# Reshaping an antibody against a copper chaperone

The starting design is an antibody Fv that sits across a helix of a copper chaperone from Methylophilaceae. All structures and binding effects described here are computed, with none measured in a laboratory.

Target: MTTYKVEKISCMGCVNAITRVLQQGDATARVDADLTSKLIHVEASLSVEEVQQRLERAGYPAVLQA

Starting design: VH: QVQLVQSGAEVKKPGSSVKVSCKASGGTFSNDEVSWVRQAPGQGLEWMGWIFPSDGITNYAQKFQGRVIITADESSNTAYMELNSLKSEDTAVYYCAKQLLEETPRGRYFLNVALDIWGQGTMVTVSS VL: DIVLTQTPLSLPVSLGDQASISCRSSQSLDSSGVFSFVHWYLQKPGQSPKLLIYKDSIRFSGVPDRFSGSGSGTDFTLKISRVEAEDLGVYFCSQDNHKGEYTFGAGTKLELK

Backbone model:
């Protein structure tokens, strides 16, 4: 499980779009989001680079967190 | 279990508007994507748009852009679809439907993209 | 926009037959690698559509295991291993993009010979 800061998430529609985008690369991907902290927790077989590339292309630049 | 209950059938004249309601019972819309889908007699299904009732954000199919208005009242668990400038080809059954939700290990929603719960449909007839 | 082409449009069967319904998506999926899952619905006369299969092959809760979905790329198939009377109706495939914009196939009517 990896955590990203995604400043542009503001609603469940954003979380839904992120989930769809990641599931296109890994159908079993799971996304758990906190809209207050703007953190997402991703469980997927995708690399950090692939997660970040997919999210950036969808308009949701993501910064890996510690 | 959540059920979607829609307003009753309507007969409208060309050029008028219709507003169909969709109420959630047995639960709430709080994390749902609610879609509107129509079906003309003897025809297939046509997606019109969706709303997230929690924040009012919408997305409309290009065909209906400018004619459809989708709204929601989160406090009443009710979504609405208004279609204006009605024509005879708008005669159809109008459905609301919600997206499939799955729990995550943290107890939050893992959102899926299929429509698992559908309202009973609302027949709208447009005739002169 | 994605166009979904279902074949056949009408599928006459006897009870107990195997049935197979095809859904082919157009190649309008964009070059960024965005592709969408296929979902399958059954609509019985006078009823709302009911979800059968989502994400290509996952059976929805309560759907009998005689229903199976498969496919990849642009070609997807719904199979019924042994048709029962309760399976008669119109089957729709559907796809969505990352913005949640849905497209439905024209439908396949499963009916008795």
């Amino acid at each position: 499980m990896t955590t990203y800061k995604v400043e542009k998430i503001s609603c469940m529609g954003c979380v839904n779009a992120i989930t769809r985008v990641l599931q296109q690369g890994d159908a079993t991907a799971r996304v758990d989001a906190d809209l207050t902290s703007k953190l997402i927790h991703v469980e997927a077989s995708l690399s950090v680079e692939e997660v970040q590339q997919r999210l950036e292309r969808a308009g949701y630049p993501a910064v890996l967190q510690a | 279990q959540v059920q979607l209950v829609q307003s009753g059938a309507e007969v409208k004249k060309p050029g008028s508007s219709v507003k169909v309601s969709c109420k959630a019972s047995g639960g709430t819309f709080s994390n749902d994507e609610v879609s509107w889908v129509r079906q003309a007699p003897g025809q297939g299904l046509e997606w019109m748009g969706w709303i997230f009732p929690s924040d009012g954000i919408t997305n409309y199919a290009q065909k209906f852009q400018g004619r459809v208005i989708i709204t929601a009242d989160e406090s009443s668990n009710t979504a609405y679809m208004e279609l204006n400038s009605l024509k005879s080809e708008d005669t159809a059954v109008y459905y609301c439907a919600k997206q499939l939700l799955e729990e995550t290990p943290r107890g939050r929603y893992f959102l899926n993209v299929a429509l698992d719960i559908w309202g009973q449909g609302t027949m709208v007839t447009v005739s002169s | 926009d994605i166009v979904l082409t279902q074949t056949p449009l009408s599928l006459p069967v006897s009870l107990g037959d195997q049935a197979s319904i095809s859904c082919r998506s157009s190649q309008s999926l964009d070059s960024s690698g965005v592709f969408s899952f296929v979902h399958w619905y059954l609509q019985k006369p006078g009823q709302s559509p009911k979800l059968l299969i989502y994400k290509d092959s996952i059976r929805f809760s309560g759907v009998p295991d005689r229903f199976s979905g498969s496919g990849s790329g642009t070609d997807f198939t719904l199979k019924i291993s042994r048709v029962e009377a309760e399976d008669l109706g119109v089957y729709f495939c559907s796809q969505d993009n990352h913005k949640g914009e849905y497209t439905f196939g024209a439908g396949t009517k499963l009916e008795l010979k």

HC and LC mark the antibody's heavy and light chains, each numbered sequentially.

The target's R20 forms salt bridges with HC E33 and LC D96, while its N16 hydrogen-bonds with HC E33 and HC Q99. Near one end of the helix, HC F52 and HC I57 cover target C11, M12 and G13. At the other, light-chain loops meet target V21, Q23 and Q24. CDR-H3 also reaches the target's strands.

## LC F37L and LC H98M

LC F37 rests against target Q23 and A27, and LC H98 against V21. With leucine and methionine in their places, predicted binding is weaker than for the parent, the best design so far. The variant has no reliable placement on the target, and either lost ring could be responsible.

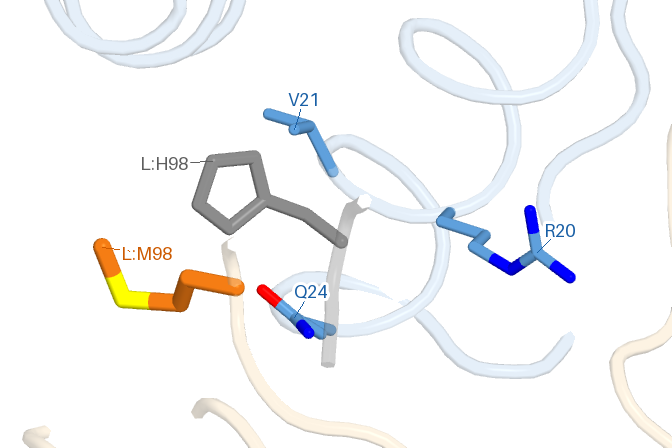
LC H98M overlaid on the parent's pose, with the old side chain gray, the new one orange, and target R20, V21 and Q24 blue. In every panel, a dashed line is a polar contact in that particular model; the text counts only contacts that most of the models share.

## HC V113S and LC V34L

HC V113 lies against target R20, while LC V34 makes no lasting contact. Modelled binding is diminished by this pair, and the pose becomes uncertain. Serine may give the arginine less nonpolar support, though its effect isn't isolated.

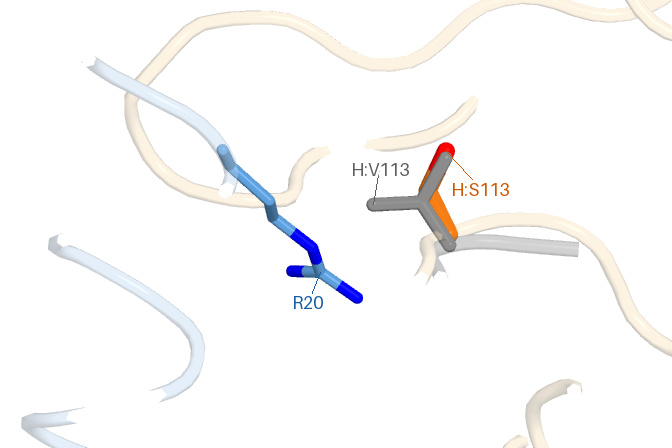
HC V113S with target R20.

## HC F110W and LC Y102D

HC F110 contacts target T19, and LC Y102 hydrogen-bonds to R20. Of parent and variant, the better predicted binder is the parent. No dependable pose emerges. Tryptophan may be too bulky, or aspartate too short to stand in for tyrosine.

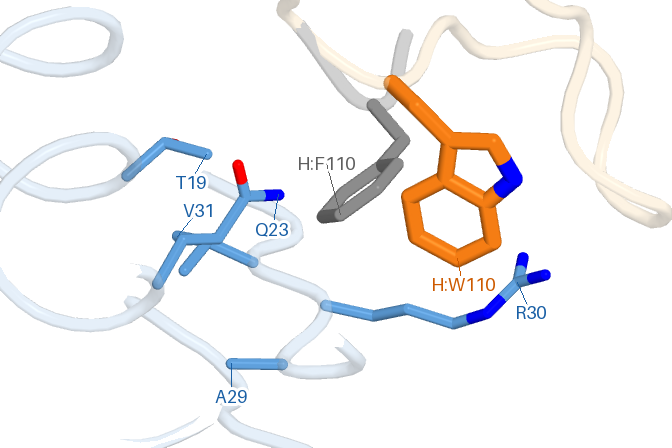
HC F110W overlaid on the parent's pose, with target T19, Q23 and R30.

## HC L111Y

HC L111 only grazes target N16, T19 and Q23. With tyrosine there, the binder is predicted to underperform the parent. Its position is unresolved, so the contacts offer no explanation.

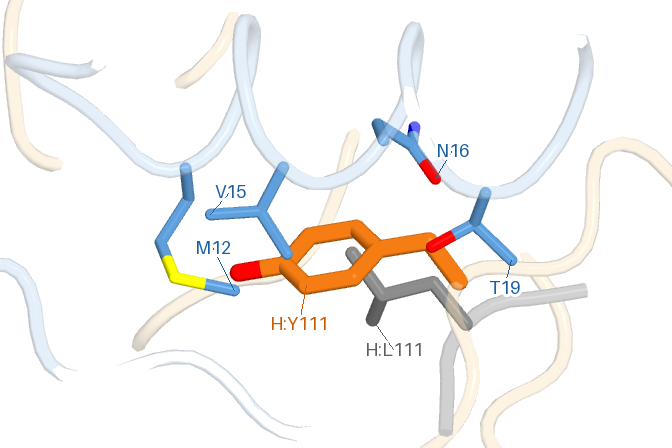
HC L111Y overlaid on the parent's pose, with target M12, V15, N16 and T19.

## HC R108N

HC R108 brushes target D32 and A33. Swapped into the parent, asparagine impairs computed binding and leaves no trustworthy pose. The arginine may supply a useful attraction to the acidic D32 even without close contact.

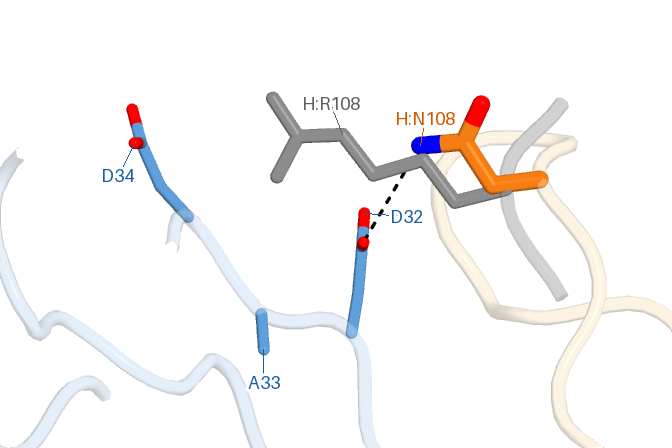
HC R108N with target D32, A33 and D34.

## LC G100D

LC G100, in CDR-L3, lies just within reach of target R20. For aspartate here, the predicted verdict is unfavorable, with no clear binding geometry. An acid might attract the arginine, but the loop may need glycine's flexibility or small size.

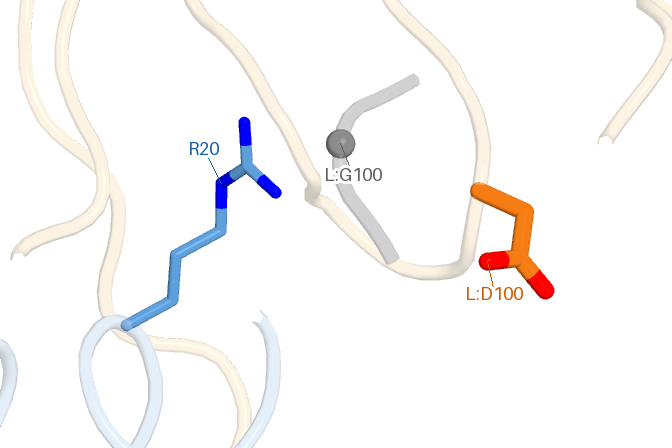
LC G100D overlaid on the parent's pose, with target R20.

## HC N112K

HC N112 lightly touches target Q23. With lysine in place, binding is expected to be weaker than the parent's. The complex is poorly defined, though repulsion from the target's nearby R20 is a plausible cause.

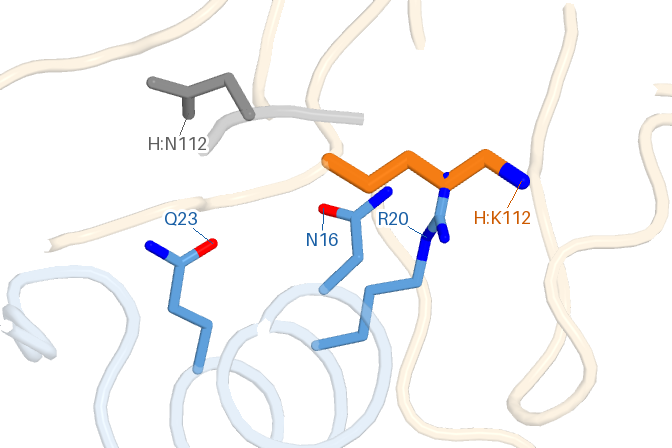
HC N112K overlaid on the parent's pose, with target N16, R20 and Q23.

## HC F52L and HC F110Y

HC F52 covers target M12, G13 and N16, and HC F110 meets T19. Together, the substitutions reduce predicted binding, and no convincing pose remains. Leucine may cover the helix less fully, or tyrosine's hydroxyl may fit badly.

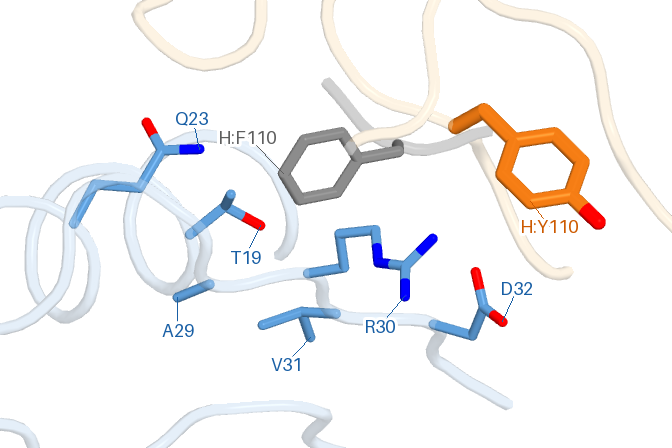
HC F110Y with target T19, Q23, R30 and V31.

## LC F37Y

This substitution adds a hydroxyl to the ring resting on target Q23 and A27. Between the two designs, the prediction prefers the parent. The variant cannot be placed with confidence, but burying a polar group without a partner could explain the loss.

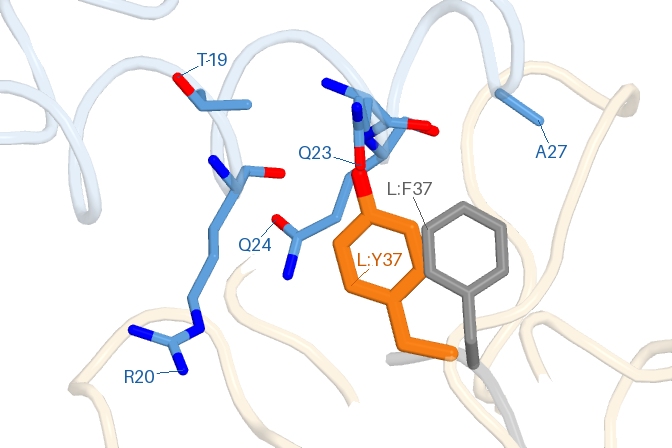
LC F37Y overlaid on the parent's pose, with target Q23, Q24 and A27.

## HC V113Q

Glutamine replaces the valine beside target R20. In the model, this binder falls short of the parent and finds no settled pose. As with serine earlier, a polar side chain may be a poor substitute for compact, nonpolar valine.

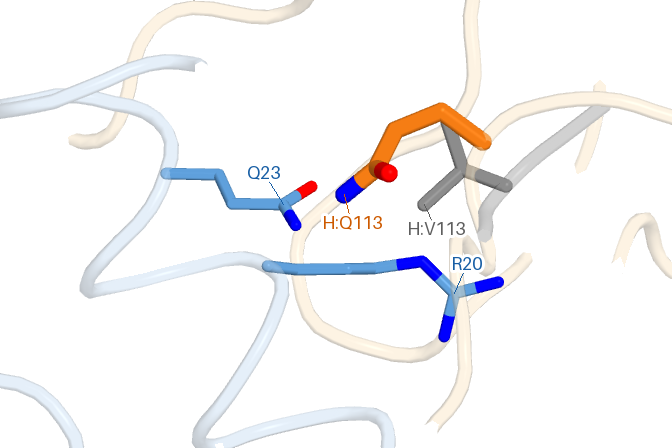
HC V113Q with target R20 and Q23.

## HC E103W and LC V34R

Neither HC E103 nor LC V34 touches the target consistently. Introduced into the parent, these substitutions impair predicted binding and leave the pose in doubt. Both make the antibody's net charge more positive, but the contacts don't explain the result.

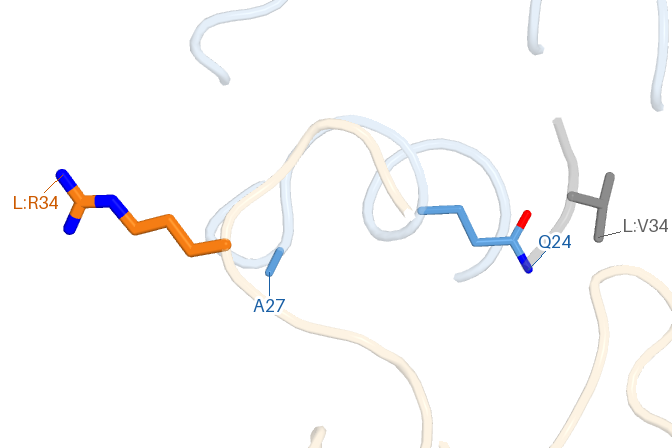
LC V34R overlaid on the parent's pose, with target Q24 and A27.

## HC F110L and LC H98Y

The parent is still the starting design, with HC F110 on target T19 and LC H98 on V21. For this pair, the computed verdict is favorable, and the variant becomes the parent.

HC L110 lies against target R30 and hydrogen-bonds to Q23 through its backbone. LC Y98 spans target A17, V21 and A58. Elsewhere, LC S32 gains contact with target R57, while HC E33 loses its hydrogen bond to N16. The larger tyrosine plausibly covers the small nonpolar residues better, and leucine may let CDR-H3 settle toward the strand. Either could drive the gain.

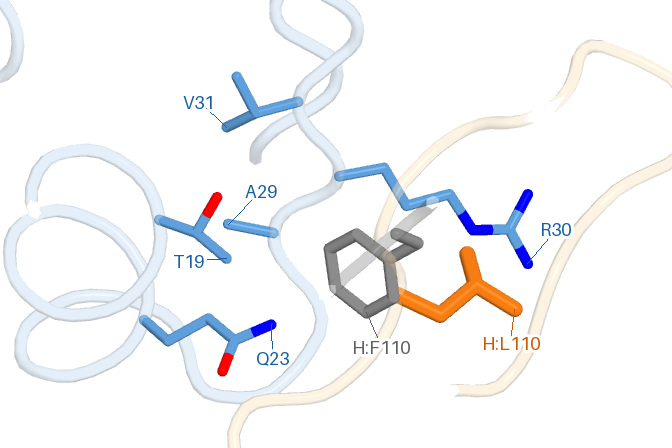
HC F110L with target T19, Q23, R30 and V31.

## HC R106K and LC L29S

In the new parent, HC R106 skims target M1, D32 and E43, and LC L29 skims Q24. With lysine and serine in place, predicted binding is far weaker than the parent's, and no reliable pose is found. Such faint contacts hardly explain so large a loss, so one or both residues may help shape their loops.

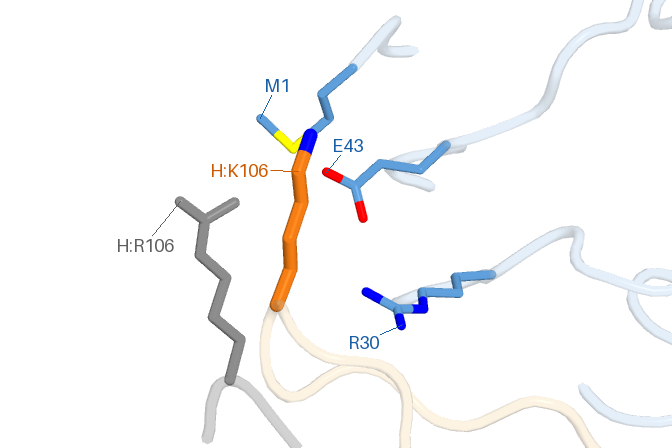
HC R106K overlaid on the parent's pose, with target M1, R30 and E43.

## LC D96E

LC D96 forms a salt bridge with target R20, and glutamate lengthens it by one methylene. Predicted binding is greatly enhanced, and the substitution is carried forward.

LC E96 keeps the salt bridge and also presses against the arginine. LC Y98 gains a backbone hydrogen bond to target R20, and LC F35 reaches R57, although LC Y102 loses its hydrogen bond to R20. The extra reach probably lets the charges pair with a snugger fit around them.

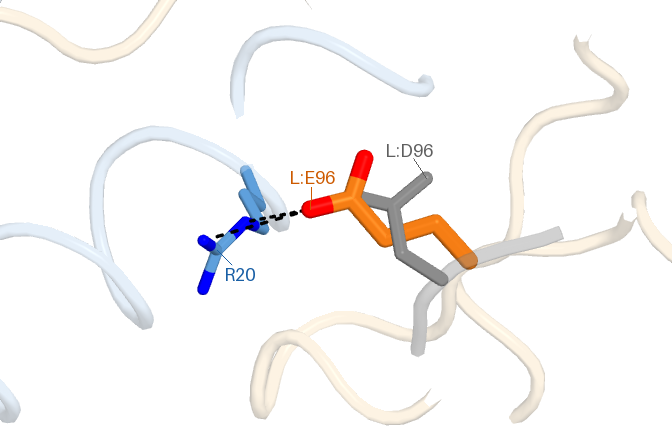
LC D96E with target R20.

## HC L110Y and LC Y98H

HC L110 now only grazes target T19 and V31. LC Y98 covers target A17, V21 and A58, and hydrogen-bonds to R20 and the backbone of A58. Of parent and variant, the better predicted binder is the parent, by a wide margin.

HC Y110 makes no stable contact. LC H98 keeps target A17, V21 and R20 but loses A58, and HC F52 slips off N16. Histidine seems too short to bridge the two helices, though the heavy-chain substitution may share the blame.

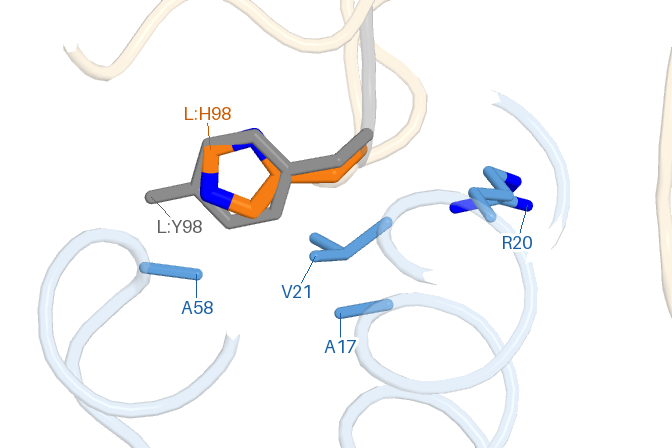
LC Y98H with target A17, R20, V21 and A58.

## HC L111Y and HC N112L

Both original residues make only glancing contact with target Q23. With tyrosine and leucine in place, the variant is predicted to outbind the parent, and both are kept.

HC Y111 lies against target Q23, T28 and R30 and hydrogen-bonds to the backbone of A27. HC L112 covers target N16, T19 and R20, with its backbone bonding to Q23. HC L110 gains a backbone-to-backbone hydrogen bond with target V31, and LC K55 settles against Q23.

HC L111Y alone lowers predicted binding in the starting design, so its value seems to depend on context. The neighboring leucine, the substitutions already kept, or both may position the loop to accommodate the ring.

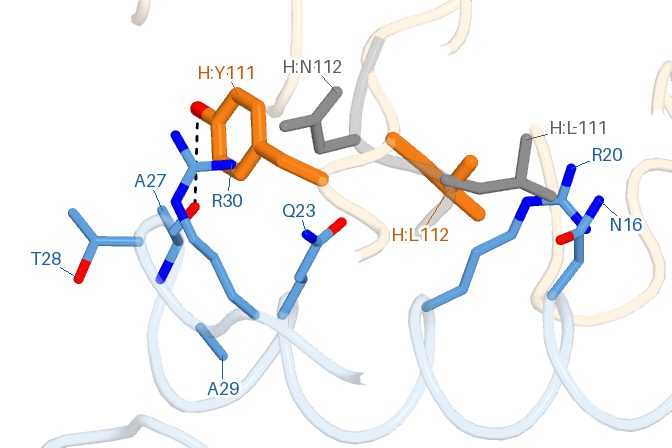
HC L111Y and HC N112L, with the parent overlaid on the new pose, beside target N16, R20, Q23, A27, T28 and R30.

## The resulting design

The best design carries HC F110L, HC L111Y, HC N112L, LC D96E and LC H98Y. Its predicted binding is far better than the starting design's, and its interface is modelled with confidence.

Final design: VH: QVQLVQSGAEVKKPGSSVKVSCKASGGTFSNDEVSWVRQAPGQGLEWMGWIFPSDGITNYAQKFQGRVIITADESSNTAYMELNSLKSEDTAVYYCAKQLLEETPRGRYLYLVALDIWGQGTMVTVSS VL: DIVLTQTPLSLPVSLGDQASISCRSSQSLDSSGVFSFVHWYLQKPGQSPKLLIYKDSIRFSGVPDRFSGSGSGTDFTLKISRVEAEDLGVYFCSQENYKGEYTFGAGTKLELK

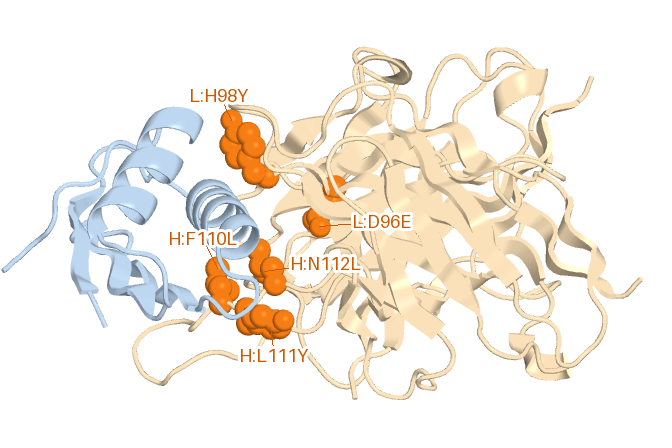
The final complex, with the target pale blue, the binder pale orange and the substituted side chains as orange spheres.

## What this target wants

The predictions favor enclosing target R20 with both charge and close packing. HC E33 and LC E96 supply the acids, with glutamate much preferred to aspartate at LC 96, and HC L112 lies alongside.

They also favor aromatic cover on the helices: HC F52 over target M12, G13 and N16, LC F37 over Q23 and Q24, and LC F35 and LC Y98 bridging V21 and A58. In CDR-H3, leucine, tyrosine and leucine at HC 110 to 112 link the target's helix to its strand through packing and backbone hydrogen bonds, while HC Y109 covers target R30 to D32. Those three substitutions arrive in paired changes, so their individual worth is unknown.

The predictions argue against lysine at HC 112, asparagine at HC 108, polar replacements at HC 113, tyrosine at LC 37 and aspartate at LC 100. Tryptophan and tyrosine at HC 110 also appear only in losing variants, always with a second substitution. Even a loop residue with little target contact can be costly to change.